Side-chain replacements in a minibinder against a Pseudomonas DUF4376 protein

The target, a DUF4376 domain-containing protein from Pseudomonas: MKLYQWDNQYLHNSVVFEVDPLDALPPRTTPTAPPKTTGTQVARWTGSAWEKLSKAPEQLPLPEPDWLPLIATRRYQAEISGITLEGLPIETDDRSKLLINGAAARAARDSNYTLKWKTLEGFVDLPAAQVLIMADAVSDHVQDCFNREAELQAAVADGSITAEMLDQGWPA

The starting minibinder, 67 residues in four helices: SDAEDEAEFERLIRTFSQDTQDDGRYIQRKRRRGKATPEQIEAFLRNLPDEQRRLVEGFLRRVRARQ

The site had two parts. Binder helices 2 and 3 lay against strands and loops near the target's N-terminus, including Val15, Phe17, Pro27 and Arg28. Binder helices 1 and 4 met a more helical region, where the target's Pro65, Trp67 and Leu70 offered a nonpolar surface, with polar partners at Thr73, Gln77, Glu164 and Asp167. All structures and binding outcomes here came from computed predictions, and none was measured. Each mutant carried a single replacement and was compared with the reference, meaning the best design up to that point.

1. Glu51→Asp, in binder helix 4, left predicted affinity about the same. Glutamate had rested against target Trp67 and hydrogen-bonded to the backbone of Ala163. The shorter aspartate lost that bond but touched both Pro65 and Trp67. Elsewhere, binder Arg14 lost its salt bridge to target Asp66, and binder Tyr26 its packing against Ala24. These losses were apparently minor or offset, and the starting design remained the reference.

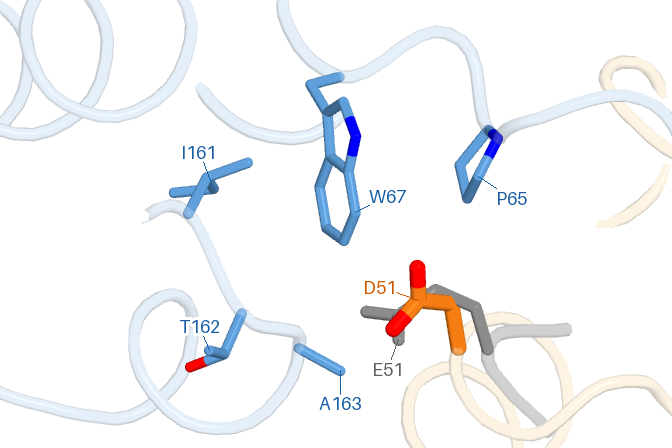
Glu51→Asp, with the old side chain in gray, the new one in orange, and target residues including Pro65, Trp67 and Ala163 in blue. In every panel, a dashed line is a polar contact in that particular model; the text follows the consensus of the predictions, so the two can differ.

2. Gln40→Leu, in helix 3, was predicted to weaken binding and was dropped. Leucine lay against target Phe17, but its hydrocarbon side chain could not make glutamine's hydrogen bond to the backbone of Glu18. Binder Thr15 and Lys30 gained contacts, while Glu8 and Arg11 lost theirs with target Thr73 and Arg14 lost its salt bridge. The cost may have come from the missing backbone bond or from these wider changes.

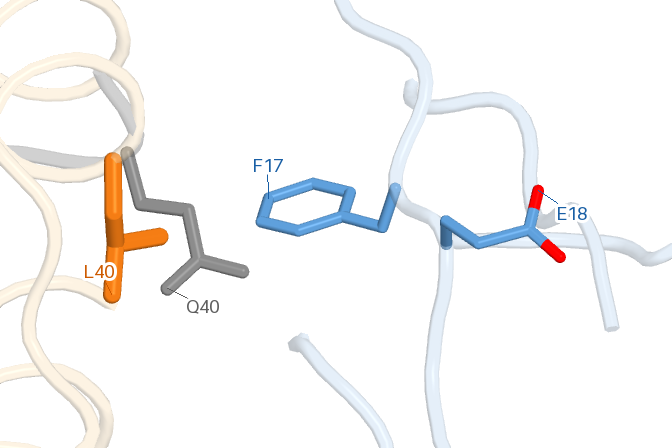
Gln40→Leu beside target Phe17 and Glu18.

3. With Glu8→Gln, in helix 1, predicted affinity was lower, so glutamate stayed. The amide kept both the packing against target Thr73 and the hydrogen bond to Gln77, and the only contact lost was the packing of binder Arg54 against target Glu164. Since the two side chains are nearly the same shape, the negative charge itself may have mattered.

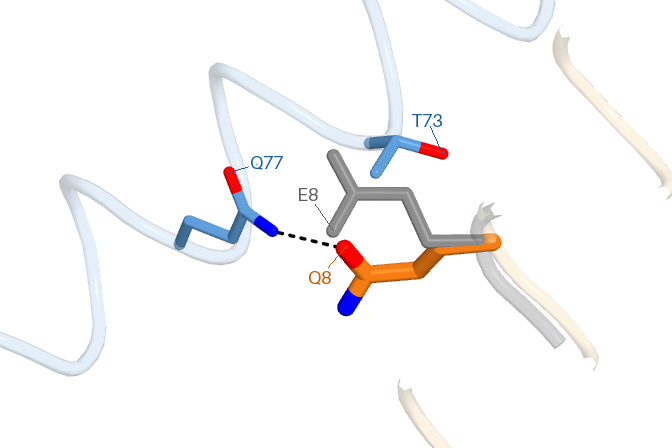
Glu8→Gln with target Thr73 and Gln77.

4. Asp23→Asn, in binder helix 2, was predicted to stabilize the complex, and this mutant became the reference. Asparagine preserved the hydrogen bond to target Gln5 but gave up the salt bridge to Arg28. Binder Asp19 also lost its packing and salt bridge with that arginine, which paired with binder Asp22 instead, and binder Thr15 moved from target Asp66 to Glu64. Removing a charge from this cluster of aspartates plausibly eased repulsion and allowed a better arrangement around Arg28.

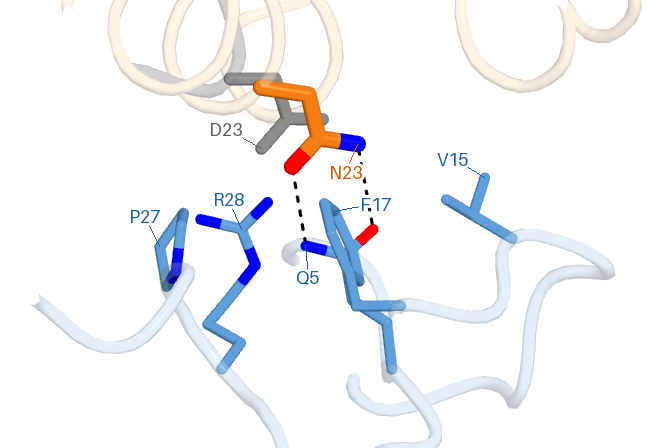
Asp23→Asn among target Gln5, Val15, Phe17, Pro27 and Arg28.

5. Arg14→Glu, in helix 1, made little difference to predicted binding and was not kept. The reversal turned a salt bridge with target Asp66 into a close approach of two negative charges. That this was tolerated suggested the pair contributed little, as is common for charges that water can screen.

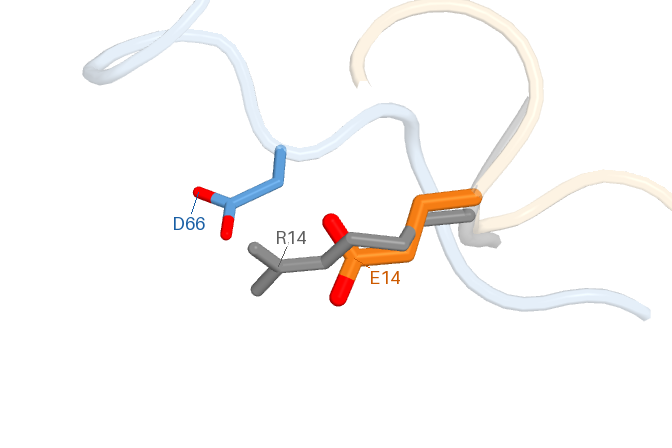
Arg14→Glu next to target Asp66.

6. Thr15→Gln, in the loop after helix 1, was predicted to destabilize the complex severely and was discarded. Threonine had fitted against target Pro63, Glu64 and Pro65, whereas glutamine found no lasting contact and the binder shifted. Binder Asp19 gained hydrogen bonds to target Asn8 but drew near the like-charged Asp7, and helix 1 lost its links to Thr73 and Gln77. The longer side chain probably did not fit where the two loops met.

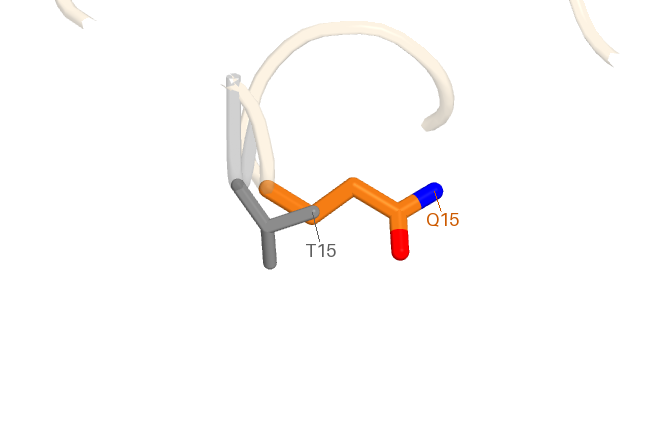
Thr15→Gln, with the old binder laid onto the new pose and no target residue near enough to draw.

7. Predicted affinity was far lower for Glu8→Arg, and the reference stood. Glutamate had engaged target Thr73 and Gln77, but the mutant could not be placed reliably, so its contacts were unknown. Taken with the glutamine mutant, the result suggested a preference for negative charge: neutralizing this position was costly, and a longer, positive side chain was more so.

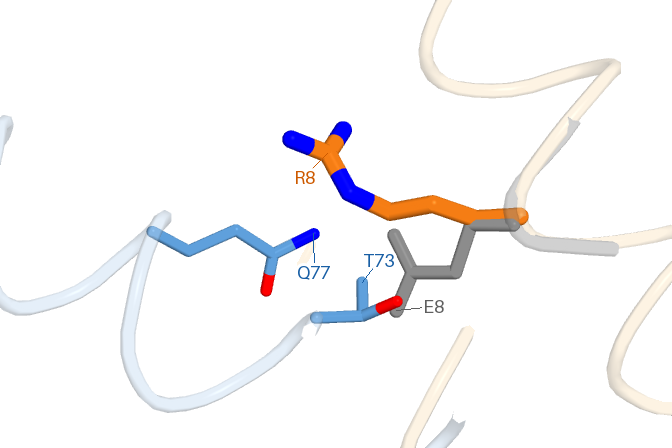
Glu8→Arg laid onto the earlier design's pose, with target Thr73 and Gln77.

8. Glu51→Asn was predicted neither to strengthen nor to weaken binding appreciably, and was set aside. In the current reference, glutamate lay against target Pro65 and Trp67, close to the negative Glu64. Asparagine only grazed Pro65 and Ala163, and binder Thr15 lost its packing against Glu64. Relief of charge repulsion may have balanced the reduced contact, or, as the aspartate mutant also suggested, the position mattered little.

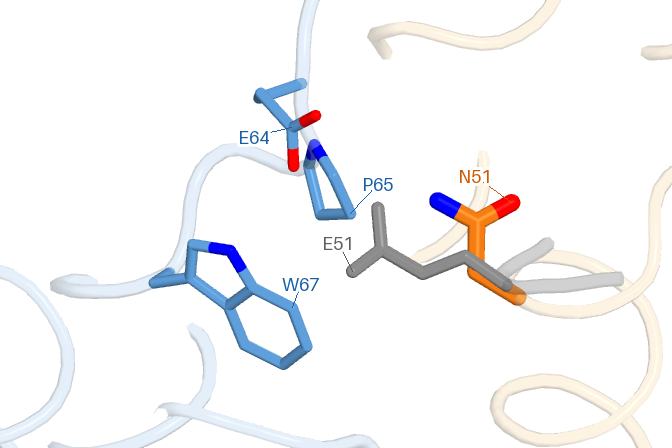
Glu51→Asn near target Glu64, Pro65 and Trp67.

9. Phe16→Trp, in the loop between helices 1 and 2, was predicted to weaken binding greatly and was rejected. Phenylalanine had made no consistent contact with the target, and the mutant had no dependable bound position, so contacts did not explain the loss. The larger ring might have disturbed the binder's own packing.

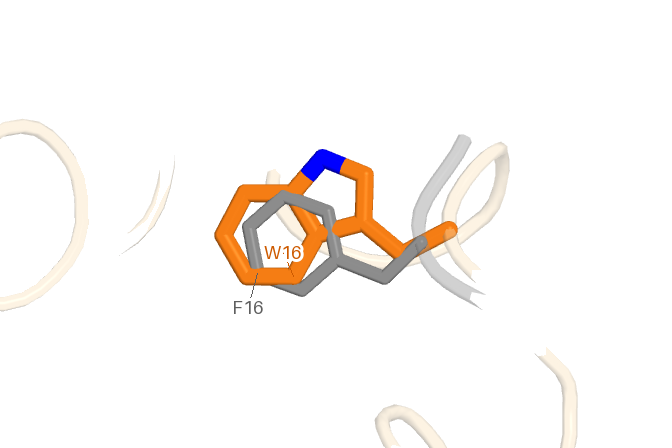
Phe16→Trp laid onto the earlier design's pose, with no target residue close enough to show.

10. After Arg54→Pro, in helix 4, predicted affinity was essentially unchanged, and arginine was retained. A salt bridge to target Glu164 gave way to nonpolar contact with Ala163, while binder Glu51 came away from Pro65 and Trp67. Proline usually strains a helix, but it may have been tolerated here because it sat near the helix's start.

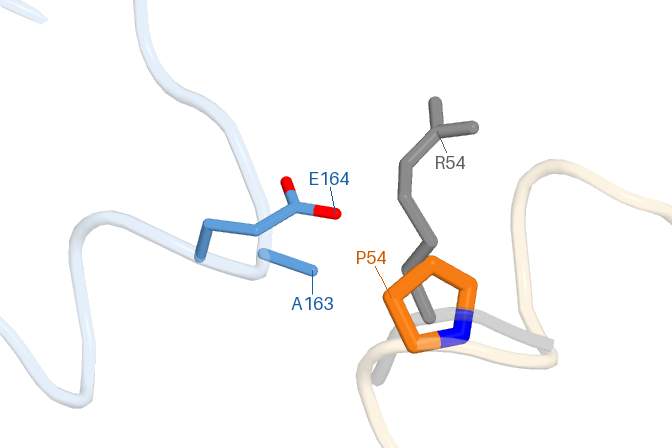
Arg54→Pro with target Ala163 and Glu164.

11. Thr15→Ser was predicted to strengthen binding and joined Asn23 in a new reference. Serine, which keeps threonine's hydroxyl but lacks its methyl group, touched only target Pro65, where threonine had also met Pro63 and Glu64. Alongside the large loss with glutamine, this pointed to a tight spot where a small side chain let the binder settle more comfortably.

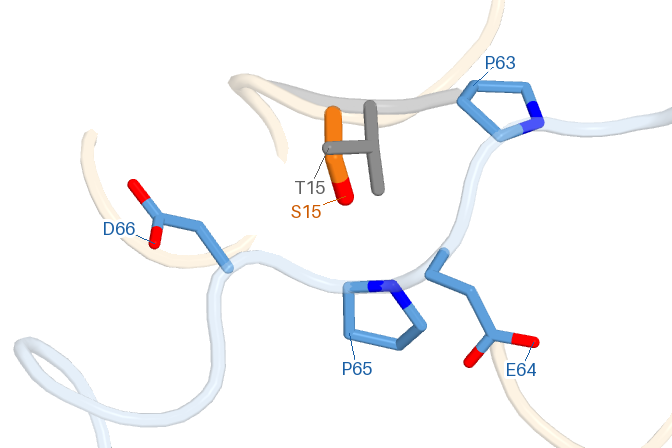
Thr15→Ser beside target Pro63, Glu64, Pro65 and Asp66.

12. Arg66→Thr, at the end of binder helix 4, gave much lower predicted affinity and was not carried forward. Arginine had merely brushed target Gln77, and threonine made no persistent contact, a difference too small to explain the outcome. The lost positive charge or threonine's weaker preference for helices could have contributed.

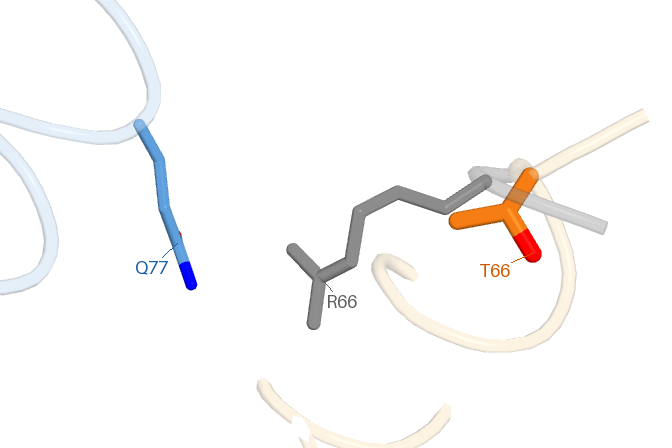
Arg66→Thr with target Gln77.

13. Arg25→Ile, in helix 2, was predicted to destabilize the complex sharply, leaving the reference as it was. The arginine had no regular partner on the target, and the mutant's placement was too uncertain to interpret. An indirect effect on the binder's fold or overall charge was possible, but the contacts gave no answer.

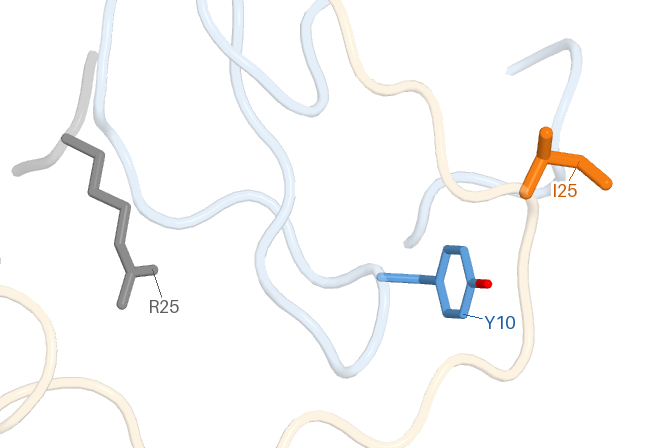
Arg25→Ile laid onto the earlier design's pose, with target Tyr10.

14. Predicted binding held about level with Lys30→Tyr, in helix 2, and lysine stayed. Where lysine had scarcely reached the target's Asp23, tyrosine leaned against it and formed a hydrogen bond, and binder Lys35 gained a salt bridge to the same residue. These polar contacts may only have repaid the cost of displacing water from the aspartate.

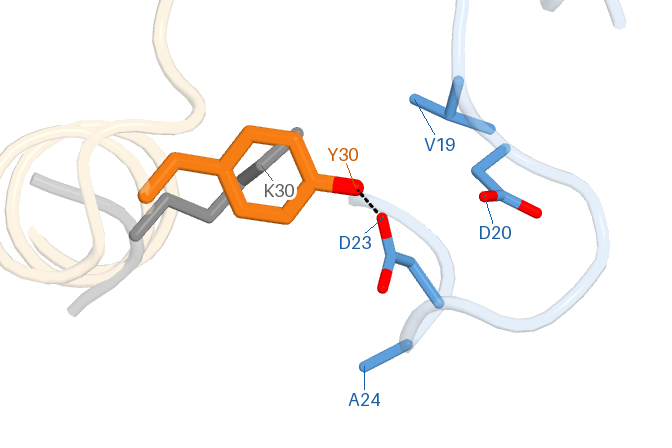
Lys30→Tyr near target Val19, Asp20, Asp23 and Ala24.

15. Gln40→Tyr had no clear effect on predicted affinity and was not adopted. Tyrosine maintained the hydrogen bond to the backbone of target Glu18 and added packing against Phe17 and Glu18. Binder Asp19 gained contact with target Asn8, while binder Arg14 lost its salt bridge. Leucine had also reached Phe17 yet fared worse, so hydrogen bonding seemed more valuable here than extra nonpolar surface.

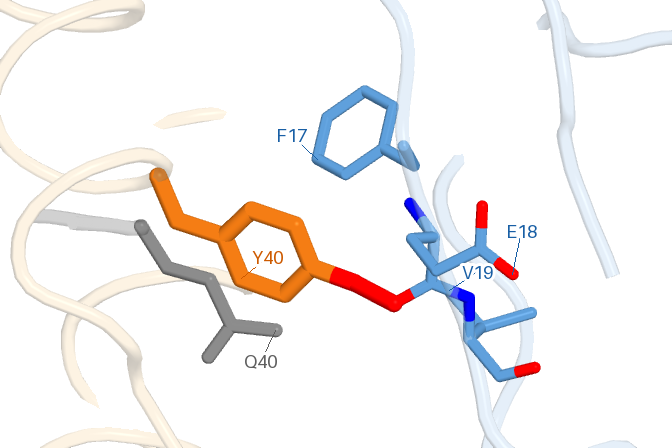
Gln40→Tyr alongside target Phe17, Glu18 and Val19.

16. Ser17→Pro, in the loop leading into helix 2, gave higher predicted affinity and was added to the reference. Serine had no stable contact with the target, and proline only skimmed its Asn8, Leu62 and Pro63. Nearby, however, binder Asp19 gained packing against target Asn8 and Arg28. Because proline restricts the backbone, it may have held the loop in a shape that presented Asp19 more favorably.

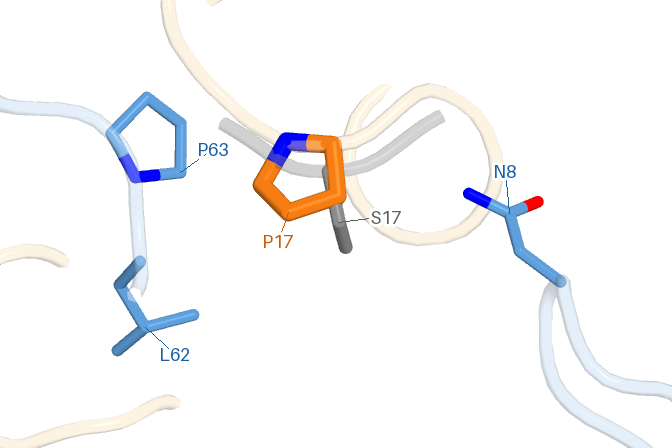
Ser17→Pro with target Asn8, Leu62 and Pro63.

17. Asn47→Gln, in helix 3, was predicted to weaken binding by a wide margin, so asparagine was kept. Both amides rested on target Val15. Farther along the binder, Glu51 lost its packing against target Pro65 but also moved clear of the like-charged Glu64. These modest changes did not account for so large a loss, although the extra methylene might have crowded the site.

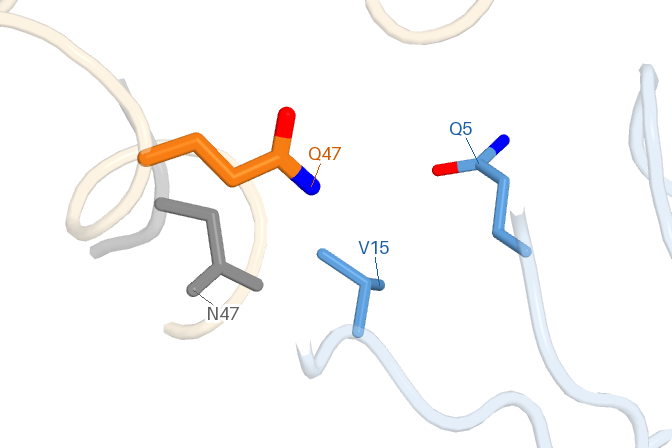
Asn47→Gln beside target Gln5 and Val15.

The best design combined Asp23→Asn, Thr15→Ser and Ser17→Pro. Its interface was modelled with confidence, and its predicted affinity was far higher than that of the starting design.

The final sequence: SDAEDEAEFERLIRSFPQDTQDNGRYIQRKRRRGKATPEQIEAFLRNLPDEQRRLVEGFLRRVRARQ

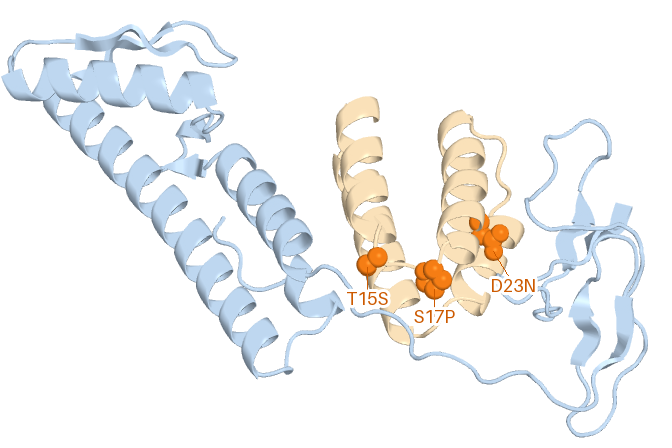
The whole final complex, with the target in pale blue, the binder in pale orange and the side chains that differ from the start as orange spheres.

The predictions favored a binder that held both parts of the site. In the N-terminal part, binder Tyr26 lay across target Phe17, Leu25, Pro26 and Pro27, Asp19 hydrogen-bonded to target Asn8, and Asp22 paired with target Arg28. In the helical part, binder Leu12 and Leu55 covered target Leu70, Pro65, Trp67 and Ala163, Arg11 bonded to target Thr73, and Arg61 and Arg62 paired with target Asp167. None of these binder residues was replaced, so their importance was inferred from contacts alone.

Among the binder positions tested, the predictions favored glutamate at 8, a small serine at 15, proline at 17, a neutral amide at 23, a side chain able to hydrogen-bond at 40 and the shorter amide at 47. Positions 14, 30, 51 and 54 tolerated the replacements tried. The predictions argued against removing or reversing the charge at 8, lengthening the side chain at 15 or 47, and placing leucine at 40. They also favored keeping Phe16, Arg25 and Arg66, even though those binder residues had little or no contact with the target.